Engineer: The target is riboflavin kinase from Klosneuvirinae, possibly a single domain of it: MEFPIRTSGVVIHGFGRGSKQLGFPTANLDIHIDNCDNGVFYGYANLPNEPKQKMVMSIGNNPHFENINKTYEVHILKNYDNDFYGEILTIEILGKIRDMKKFNSLDELIKAIEEDIEYAINKLNIKI

The starting nanobody, numbered sequentially along its chain, is: QVQLVESGGGLVQPGGSLRLSCAASGFDISTGMVGWYRQAPGKQRELVARFFSSGRTNYADSVKGRFTISGDNAKNTVYLQMNSLKPEDTAVYYCNAGEPSGSGPWSVDEYWGQGTQVTVSS

Backbone model:
Amino acid sequence: MEFPIRTSGVVIHGFGRGSKQLGFPTANLDIHIDNCDNGVFYGYANLPNEPKQKMVMSIGNNPHFENINKTYEVHILKNYDNDFYGEILTIEILGKIRDMKKFNSLDELIKAIEEDIEYAINKLNIKI
Amino acid sequence: QVQLVESGGGLVQPGGSLRLSCAASGFDISTGMVGWYRQAPGKQRELVARFFSSGRTNYADSVKGRFTISGDNAKNTVYLQMNSLKPEDTAVYYCNAGEPSGSGPWSVDEYWGQGTQVTVSS
């Protein structure tokens, strides 16, 4: 994958359980990125006519057998009062945080997500 | 195949107590998350309590100090002890479980029970 990657897509309902019920709200995007790796990525996201915000993004496989597409989940580091399903979200992916990991417990997954967020913040605060 | 079977619901007077059970099969509570959600008539389903394998717990503000979630790994069963019950606690209570999925870096597989009715009424 070559960075940056800039794209936009409609915010949709998720296909499975993302990090949302773990306390990390995510937006699922209806997009396609050719030749993309699975993993966790960092960059920026914005809604229309709004300033860009830091984000962390998970790219994985769709769990449904009828659909071989990837899933794209974005956690934006800003609190929103309302869901924005049907809105267009613009993203800029600047780098990869990590590959897929196997987790032995849900607590290990939660800790890894917290580390992903901290890594993204540190990387984005350093970039000028 | 994961199955979650709730039991222990019923009719109770205000101030009373009930203990709900969620027996799991095909799912290991010692490594996952198990929780209780409830849905009152005309309302959205809401989190009540959540239990993680680490012993970490989360409670809705409306039940803190009254409800206690616990697990018995040997029986693969999670309990919700409900004390000082109020009419507002009337709902169908659902067992919910989650575990890491291999499909993506943040992915969780989630499972639901059929629900058990709790009615708090004088």

Analyst: All structures here are modeled, and every statement about binding is a prediction from a computed interface, not a measurement.

Engineer: What does Thr31Leu do in CDR1?

Analyst: Thr31 rests against the target's Ser105 and makes a backbone hydrogen bond with its Leu106. The variant is a better predicted binder and becomes the template. Leucine keeps both interactions, while binder Met33 and Arg50 gain packing on target Leu22 and Gln21, and binder Ser54 loses a hydrogen bond to target Asp107. A larger nonpolar side chain may seat this edge better.

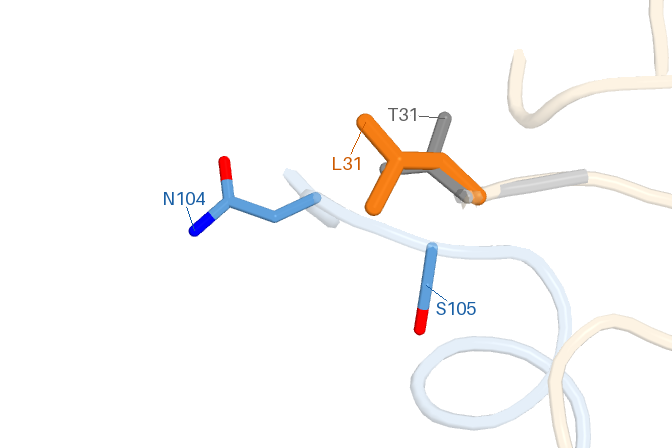
Thr31Leu beside target Asn104 and Ser105, with the old side chain gray, the new one orange and target residues blue. Each close-up shows one of several predicted models, with close polar atoms joined by dashes; a bond that most other predictions lack is treated as absent in the text.

Engineer: What about Phe52Thr in CDR2?

Analyst: Phe52 lies on the target's helical residues Leu106 and Ile110. Predicted affinity is about level, so the template stays. Threonine hydrogen-bonds to target Asp107, which also engages binder Ser54 and Arg56 but loses its bond to Ser53. The polar gains seem to offset the lost hydrophobic packing.

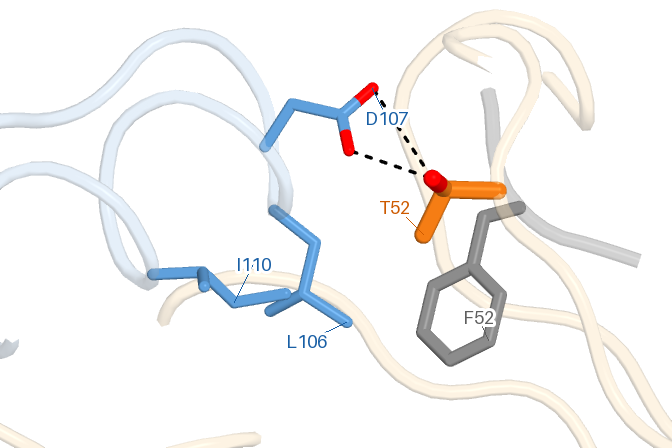
Phe52Thr with target Leu106, Asp107 and Ile110.

Engineer: And Gly102Tyr in CDR3?

Analyst: Gly102 only grazes the target's Met100. The variant scores about the same as the template and is not kept. The ring spreads over the target loop at Met100, Lys101 and Lys102, but that extra contact brings no clear predicted benefit.

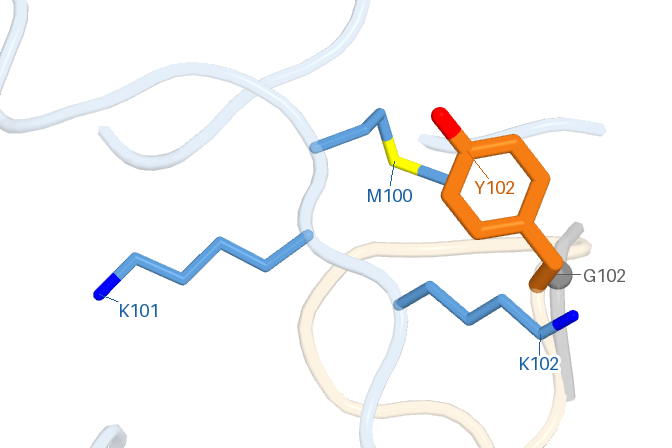
Gly102Tyr with target Met100, Lys101 and Lys102.

Engineer: How does Leu31Asn compare?

Analyst: Leu31 has the packing on target Ser105 and the backbone bond to Leu106. The substitution is predicted to impair binding, so leucine stays. Asparagine keeps the backbone bond but leaves Ser105, and the packing gained by binder Met33 and Arg50 disappears. The position appears to prefer a nonpolar side chain to an amide.

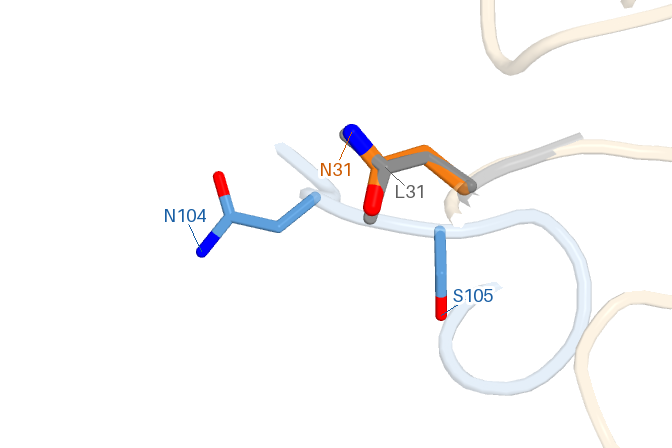
Leu31Asn near target Asn104 and Ser105.

Engineer: What happens with Ser53Arg + Glu99Trp?

Analyst: In CDR2, Ser53 hydrogen-bonds to target Asp107, and in CDR3, Glu99 just brushes target Leu106. This variant scores far below the template and is dropped. The model cannot place it reliably, so there are no new contacts to interpret. Both side chains grow and might crowd the target helix, but neither can be blamed individually.

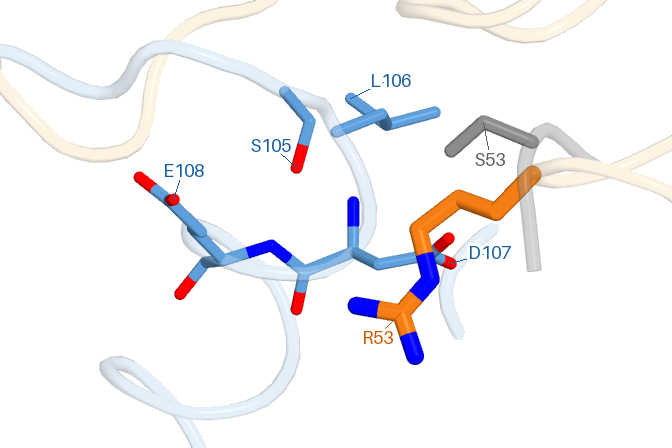
Ser53Arg laid onto the earlier design's pose, with target Ser105, Leu106, Asp107 and Glu108.

Engineer: What about Gly98Leu + Gly102Tyr, both in CDR3?

Analyst: These glycines make only glancing contact, Gly98 with target Leu106 and Gly102 with target Met100. Predicted affinity rises, and both substitutions enter the template. Leu98 packs against the target's Gln21 and Leu106, Tyr102 again covers Met100 through Lys102, and binder Glu110 gains a hydrogen bond to Gln21. Tyrosine alone was neutral, so the gain probably comes from leucine filling space beside Leu106, or from the two acting together.

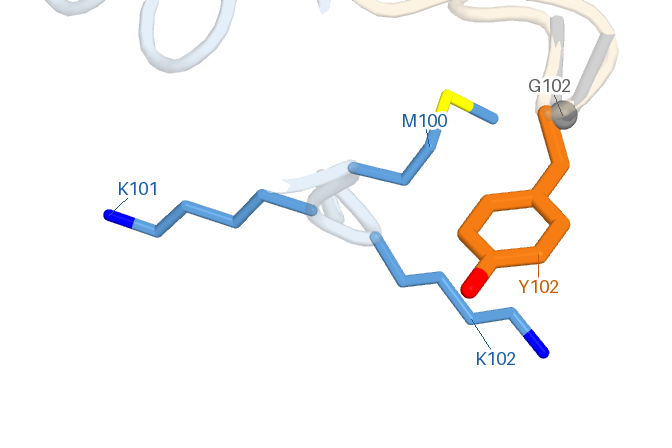
Gly102Tyr, one of the paired substitutions, with target Met100, Lys101 and Lys102.

Engineer: What does Tyr102Phe change?

Analyst: Tyr102 lies along the target's Met100, Lys101 and Lys102. Predicted binding is essentially unchanged, and the template keeps tyrosine. Phenylalanine covers the same residues, suggesting that the hydroxyl contributes little.

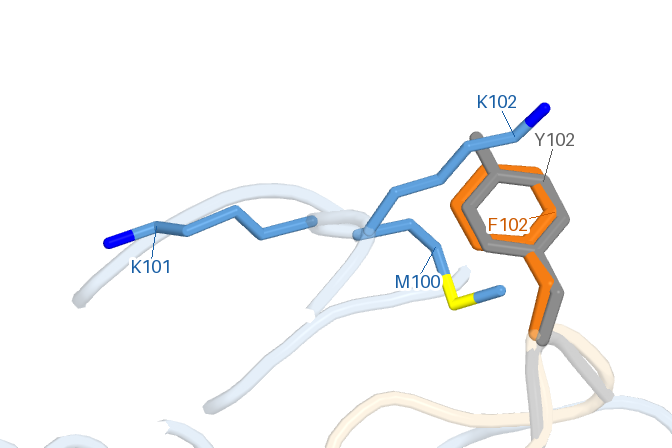
Tyr102Phe against target Met100, Lys101 and Lys102.

Engineer: And Pro105Asn in CDR3?

Analyst: Pro105 nestles against target Gly39, Val40, Ser58, Ile59 and Met100, with its backbone hydrogen-bonded to target Arg98. The variant is a much poorer predicted binder, so proline stays. Asparagine bonds to Arg98 and touches Met100 but loses the strand packing. Nearby, binder Tyr102 slips off Met100 and Lys101, and binder Ser103 loses its backbone bond to target Asn61. Proline's rigid ring probably both fits the site and shapes the loop.

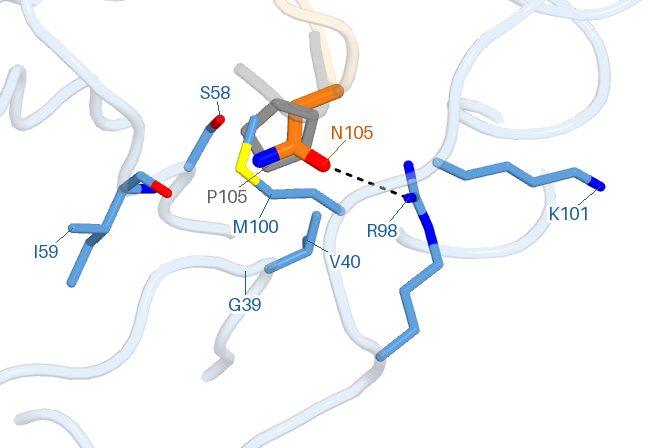
Pro105Asn with target Gly39, Val40, Ser58, Ile59, Arg98 and Met100.

Engineer: How does Gly104Glu + Trp106Leu fare in the same loop?

Analyst: Gly104 lightly touches target Gly60 and Met100. Trp106 sits among the target's Ser19, Thr26, Val40, Val56, Met57, Ser58, His75 and Ile113, and hydrogen-bonds to its Asp116. Predicted affinity falls steeply, and the pair is discarded. No dependable binding arrangement emerges. Leucine may underfill the pocket and cannot make that side-chain hydrogen bond, while glutamate may strain the loop or bury a charge. Their effects cannot be separated.

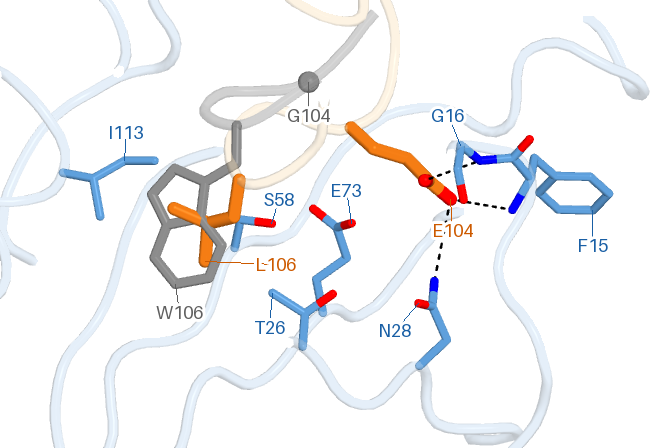
Gly104Glu + Trp106Leu with target residues including Thr26, Ser58, Glu73 and Ile113.

Engineer: What does Phe52Thr do on the present template?

Analyst: Phe52 still rests on target Leu106 and Ile110. This time the substitution is predicted to improve binding, and it is carried forward. Threonine again hydrogen-bonds to target Asp107, while binder Arg56 now packs on Ile110 and forms a salt bridge with target Glu114. Removing the ring may let arginine reach along the helix. The same substitution was neutral before Leu98 and Tyr102 arrived, so its value seems to depend on the surrounding design.

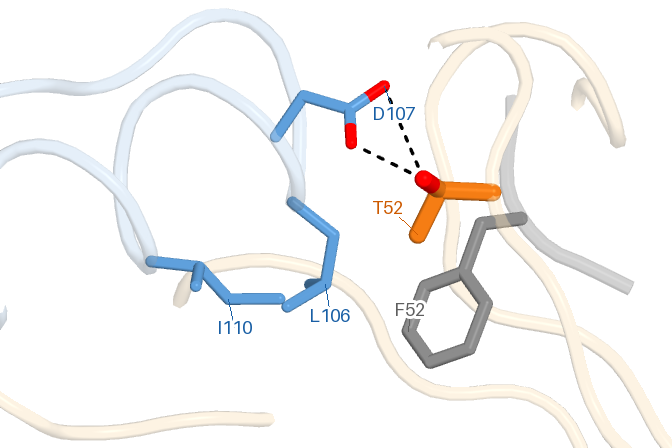
Phe52Thr beside target Leu106, Asp107 and Ile110.

Engineer: What about Asp109Gln in CDR3?

Analyst: Asp109 forms a salt bridge with the target's Arg17. The variant scores roughly level with the template, which is retained. Glutamine finds no lasting partner on the target, so the bridge looks dispensable, perhaps because water competes for those charges.

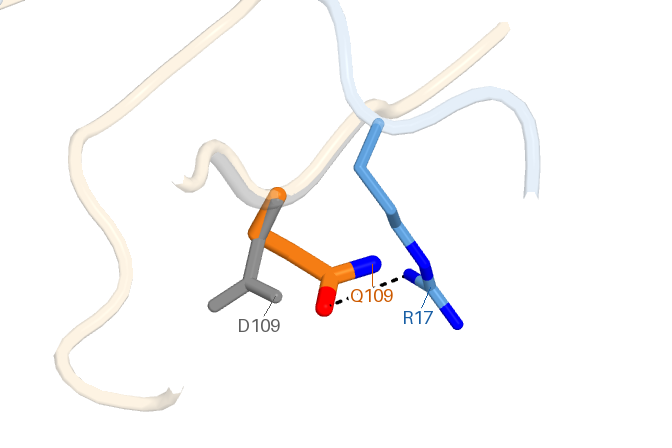
Asp109Gln with target Arg17.

Engineer: And Pro105Leu?

Analyst: Pro105 has its seat on the target's strands and Met100, along with the backbone bond to Arg98. Leucine scores far below proline and is not adopted. It touches target Gly60 and Met100 but gives up the strand contacts and that bond, and binder Tyr102 and Ser103 lose the same contacts as with asparagine. Being nonpolar is apparently not enough without proline's shape and backbone restraint.

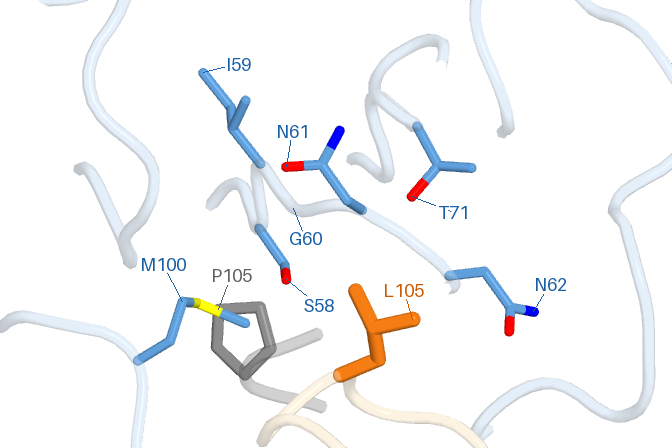
Pro105Leu with target Ser58, Ile59, Gly60, Asn61 and Met100.

Engineer: What does Pro100Val do in CDR3?

Analyst: Pro100 packs against target Phe103, Ser105, Leu106 and Leu109. The substitution is predicted to impair binding severely, so the template stands. Valine touches all the same residues, and its own contacts do not explain the drop. However, binder Leu98 loses target Leu106, and binder Tyr102 loses target Met100 and Lys101. This proline may hold its neighbors in position.

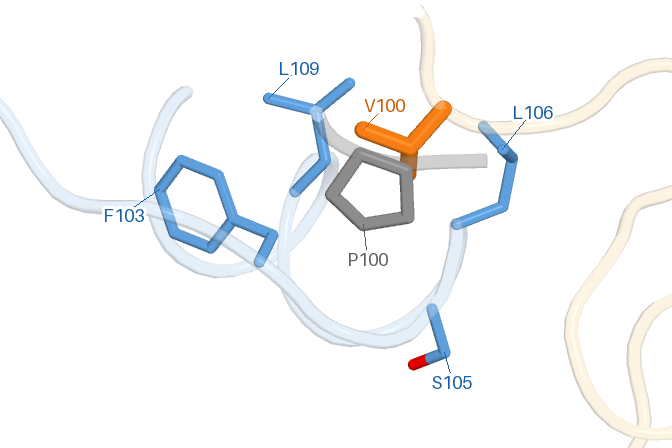
Pro100Val against target Phe103, Ser105, Leu106 and Leu109.

Engineer: How does Pro105Asn fare with Thr52 in place?

Analyst: Pro105 still contacts target Gly39, Val40, Ser58, Ile59, Arg98 and Met100. Predicted affinity again falls sharply, and proline is retained. Asparagine keeps only Met100, while binder Pro100 and Tyr102 also lose packing. A new salt bridge from binder Glu110 to target Arg17 evidently cannot make up for the disturbed loop.

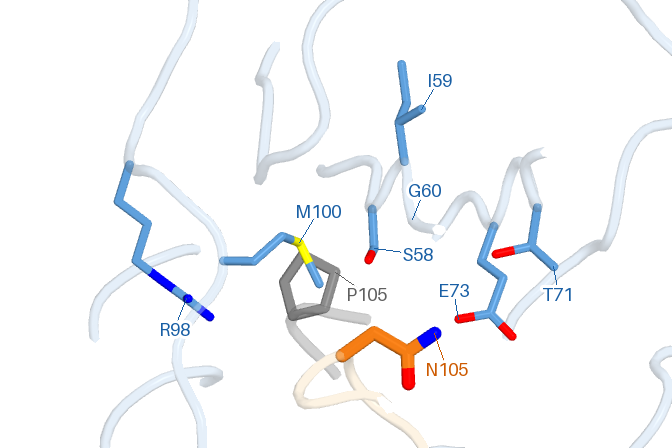
Pro105Asn with target Ser58, Ile59, Gly60, Arg98 and Met100.

Engineer: What about Asp109Ala?

Analyst: Asp109 pairs with the charge of target Arg17. Predicted binding hardly moves, and aspartate stays. Alanine scarcely reaches Arg17, and binder Trp106 and Val108 lose packing on target Glu73 and Gln21, respectively. As with glutamine, removing the charge seems to cost little.

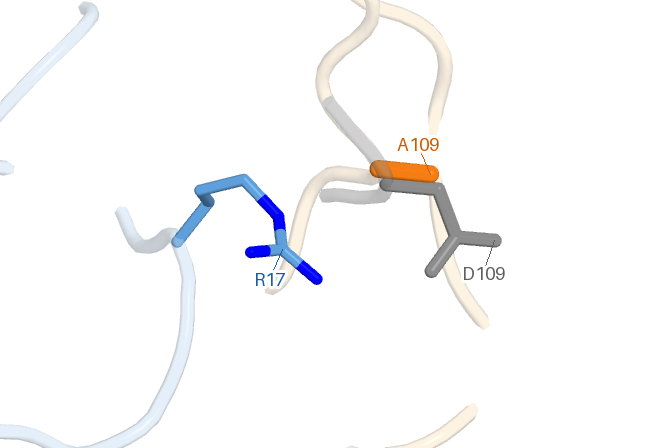
Asp109Ala beside target Arg17.

Engineer: And Leu31Asn + Ser107Leu?

Analyst: Leu31 contacts target Ser105 and Leu106, while Ser107 in CDR3 skims target Arg17, Gly18 and Leu109. The variant is a poorer predicted binder and is set aside. Asn31 keeps its predecessor's contacts this time, and Leu107 brushes more of the target without packing firmly, so the contacts offer little explanation. Asparagine's earlier result makes it a plausible cause, but Leu107 has no separate test.

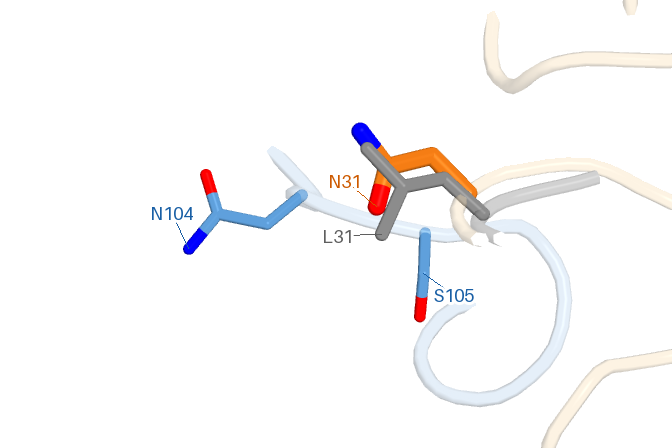
Leu31Asn, one of the paired substitutions, near target Asn104 and Ser105.

Engineer: What happens with Asp109Leu?

Analyst: Asp109 again starts with its salt bridge to target Arg17. The variant scores about even with the template and does not replace it. Leucine makes no persistent target contact, and binder Trp106 and Val108 lose backbone bonds to target Ser19 and Arg17. With amide, small and bulky nonpolar replacements all tolerated, this side chain appears to matter little.

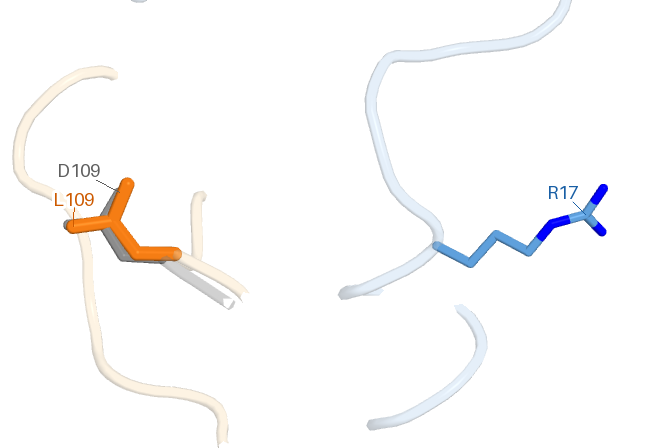
Asp109Leu near target Arg17.

Engineer: Which design comes out best overall?

Analyst: The template carrying Thr31Leu + Phe52Thr + Gly98Leu + Gly102Tyr is a far better predicted binder than the starting nanobody, and its interface is modeled with confidence.

Its sequence is: QVQLVESGGGLVQPGGSLRLSCAASGFDISLGMVGWYRQAPGKQRELVARFTSSGRTNYADSVKGRFTISGDNAKNTVYLQMNSLKPEDTAVYYCNALEPSYSGPWSVDEYWGQGTQVTVSS

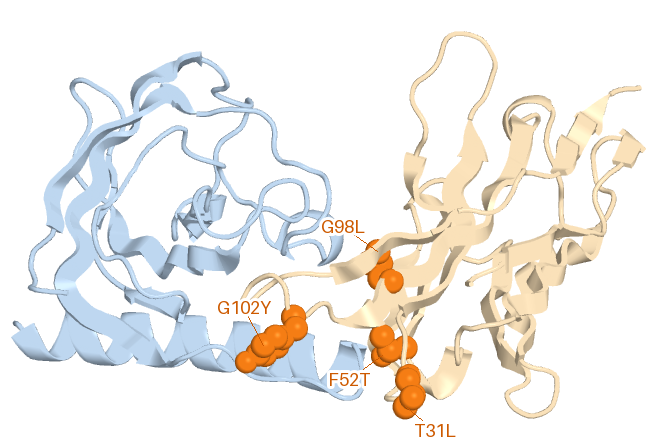
The final complex, with the target pale blue, the binder pale orange and side chains that differ from the start as orange spheres.

Engineer: So what does this target want from a binder?

Analyst: The predictions favor a firmly shaped CDR3, with Pro100 against the target's Phe103 and Leu106, and Pro105 against its strands. Binder Trp106 fills the neighboring pocket and bonds to target Asp116, which argues for a large aromatic there, although it was never changed alone.

Around target Ser105 and Leu106, they favor leucine at binder position 31 and probably at 98, accompanied by either tyrosine or phenylalanine at 102. On that background, small polar Thr52 suits target Asp107 alongside binder Ser54, while binder Arg56 pairs with the acidic Asp107 and Glu114. Binder position 109 tolerates varied side chains.

They disfavor replacing either proline, placing asparagine at 31, and the pairs Ser53Arg + Glu99Trp and Gly104Glu + Trp106Leu. Preserving the shape of CDR3 appears to matter more than adding an isolated contact.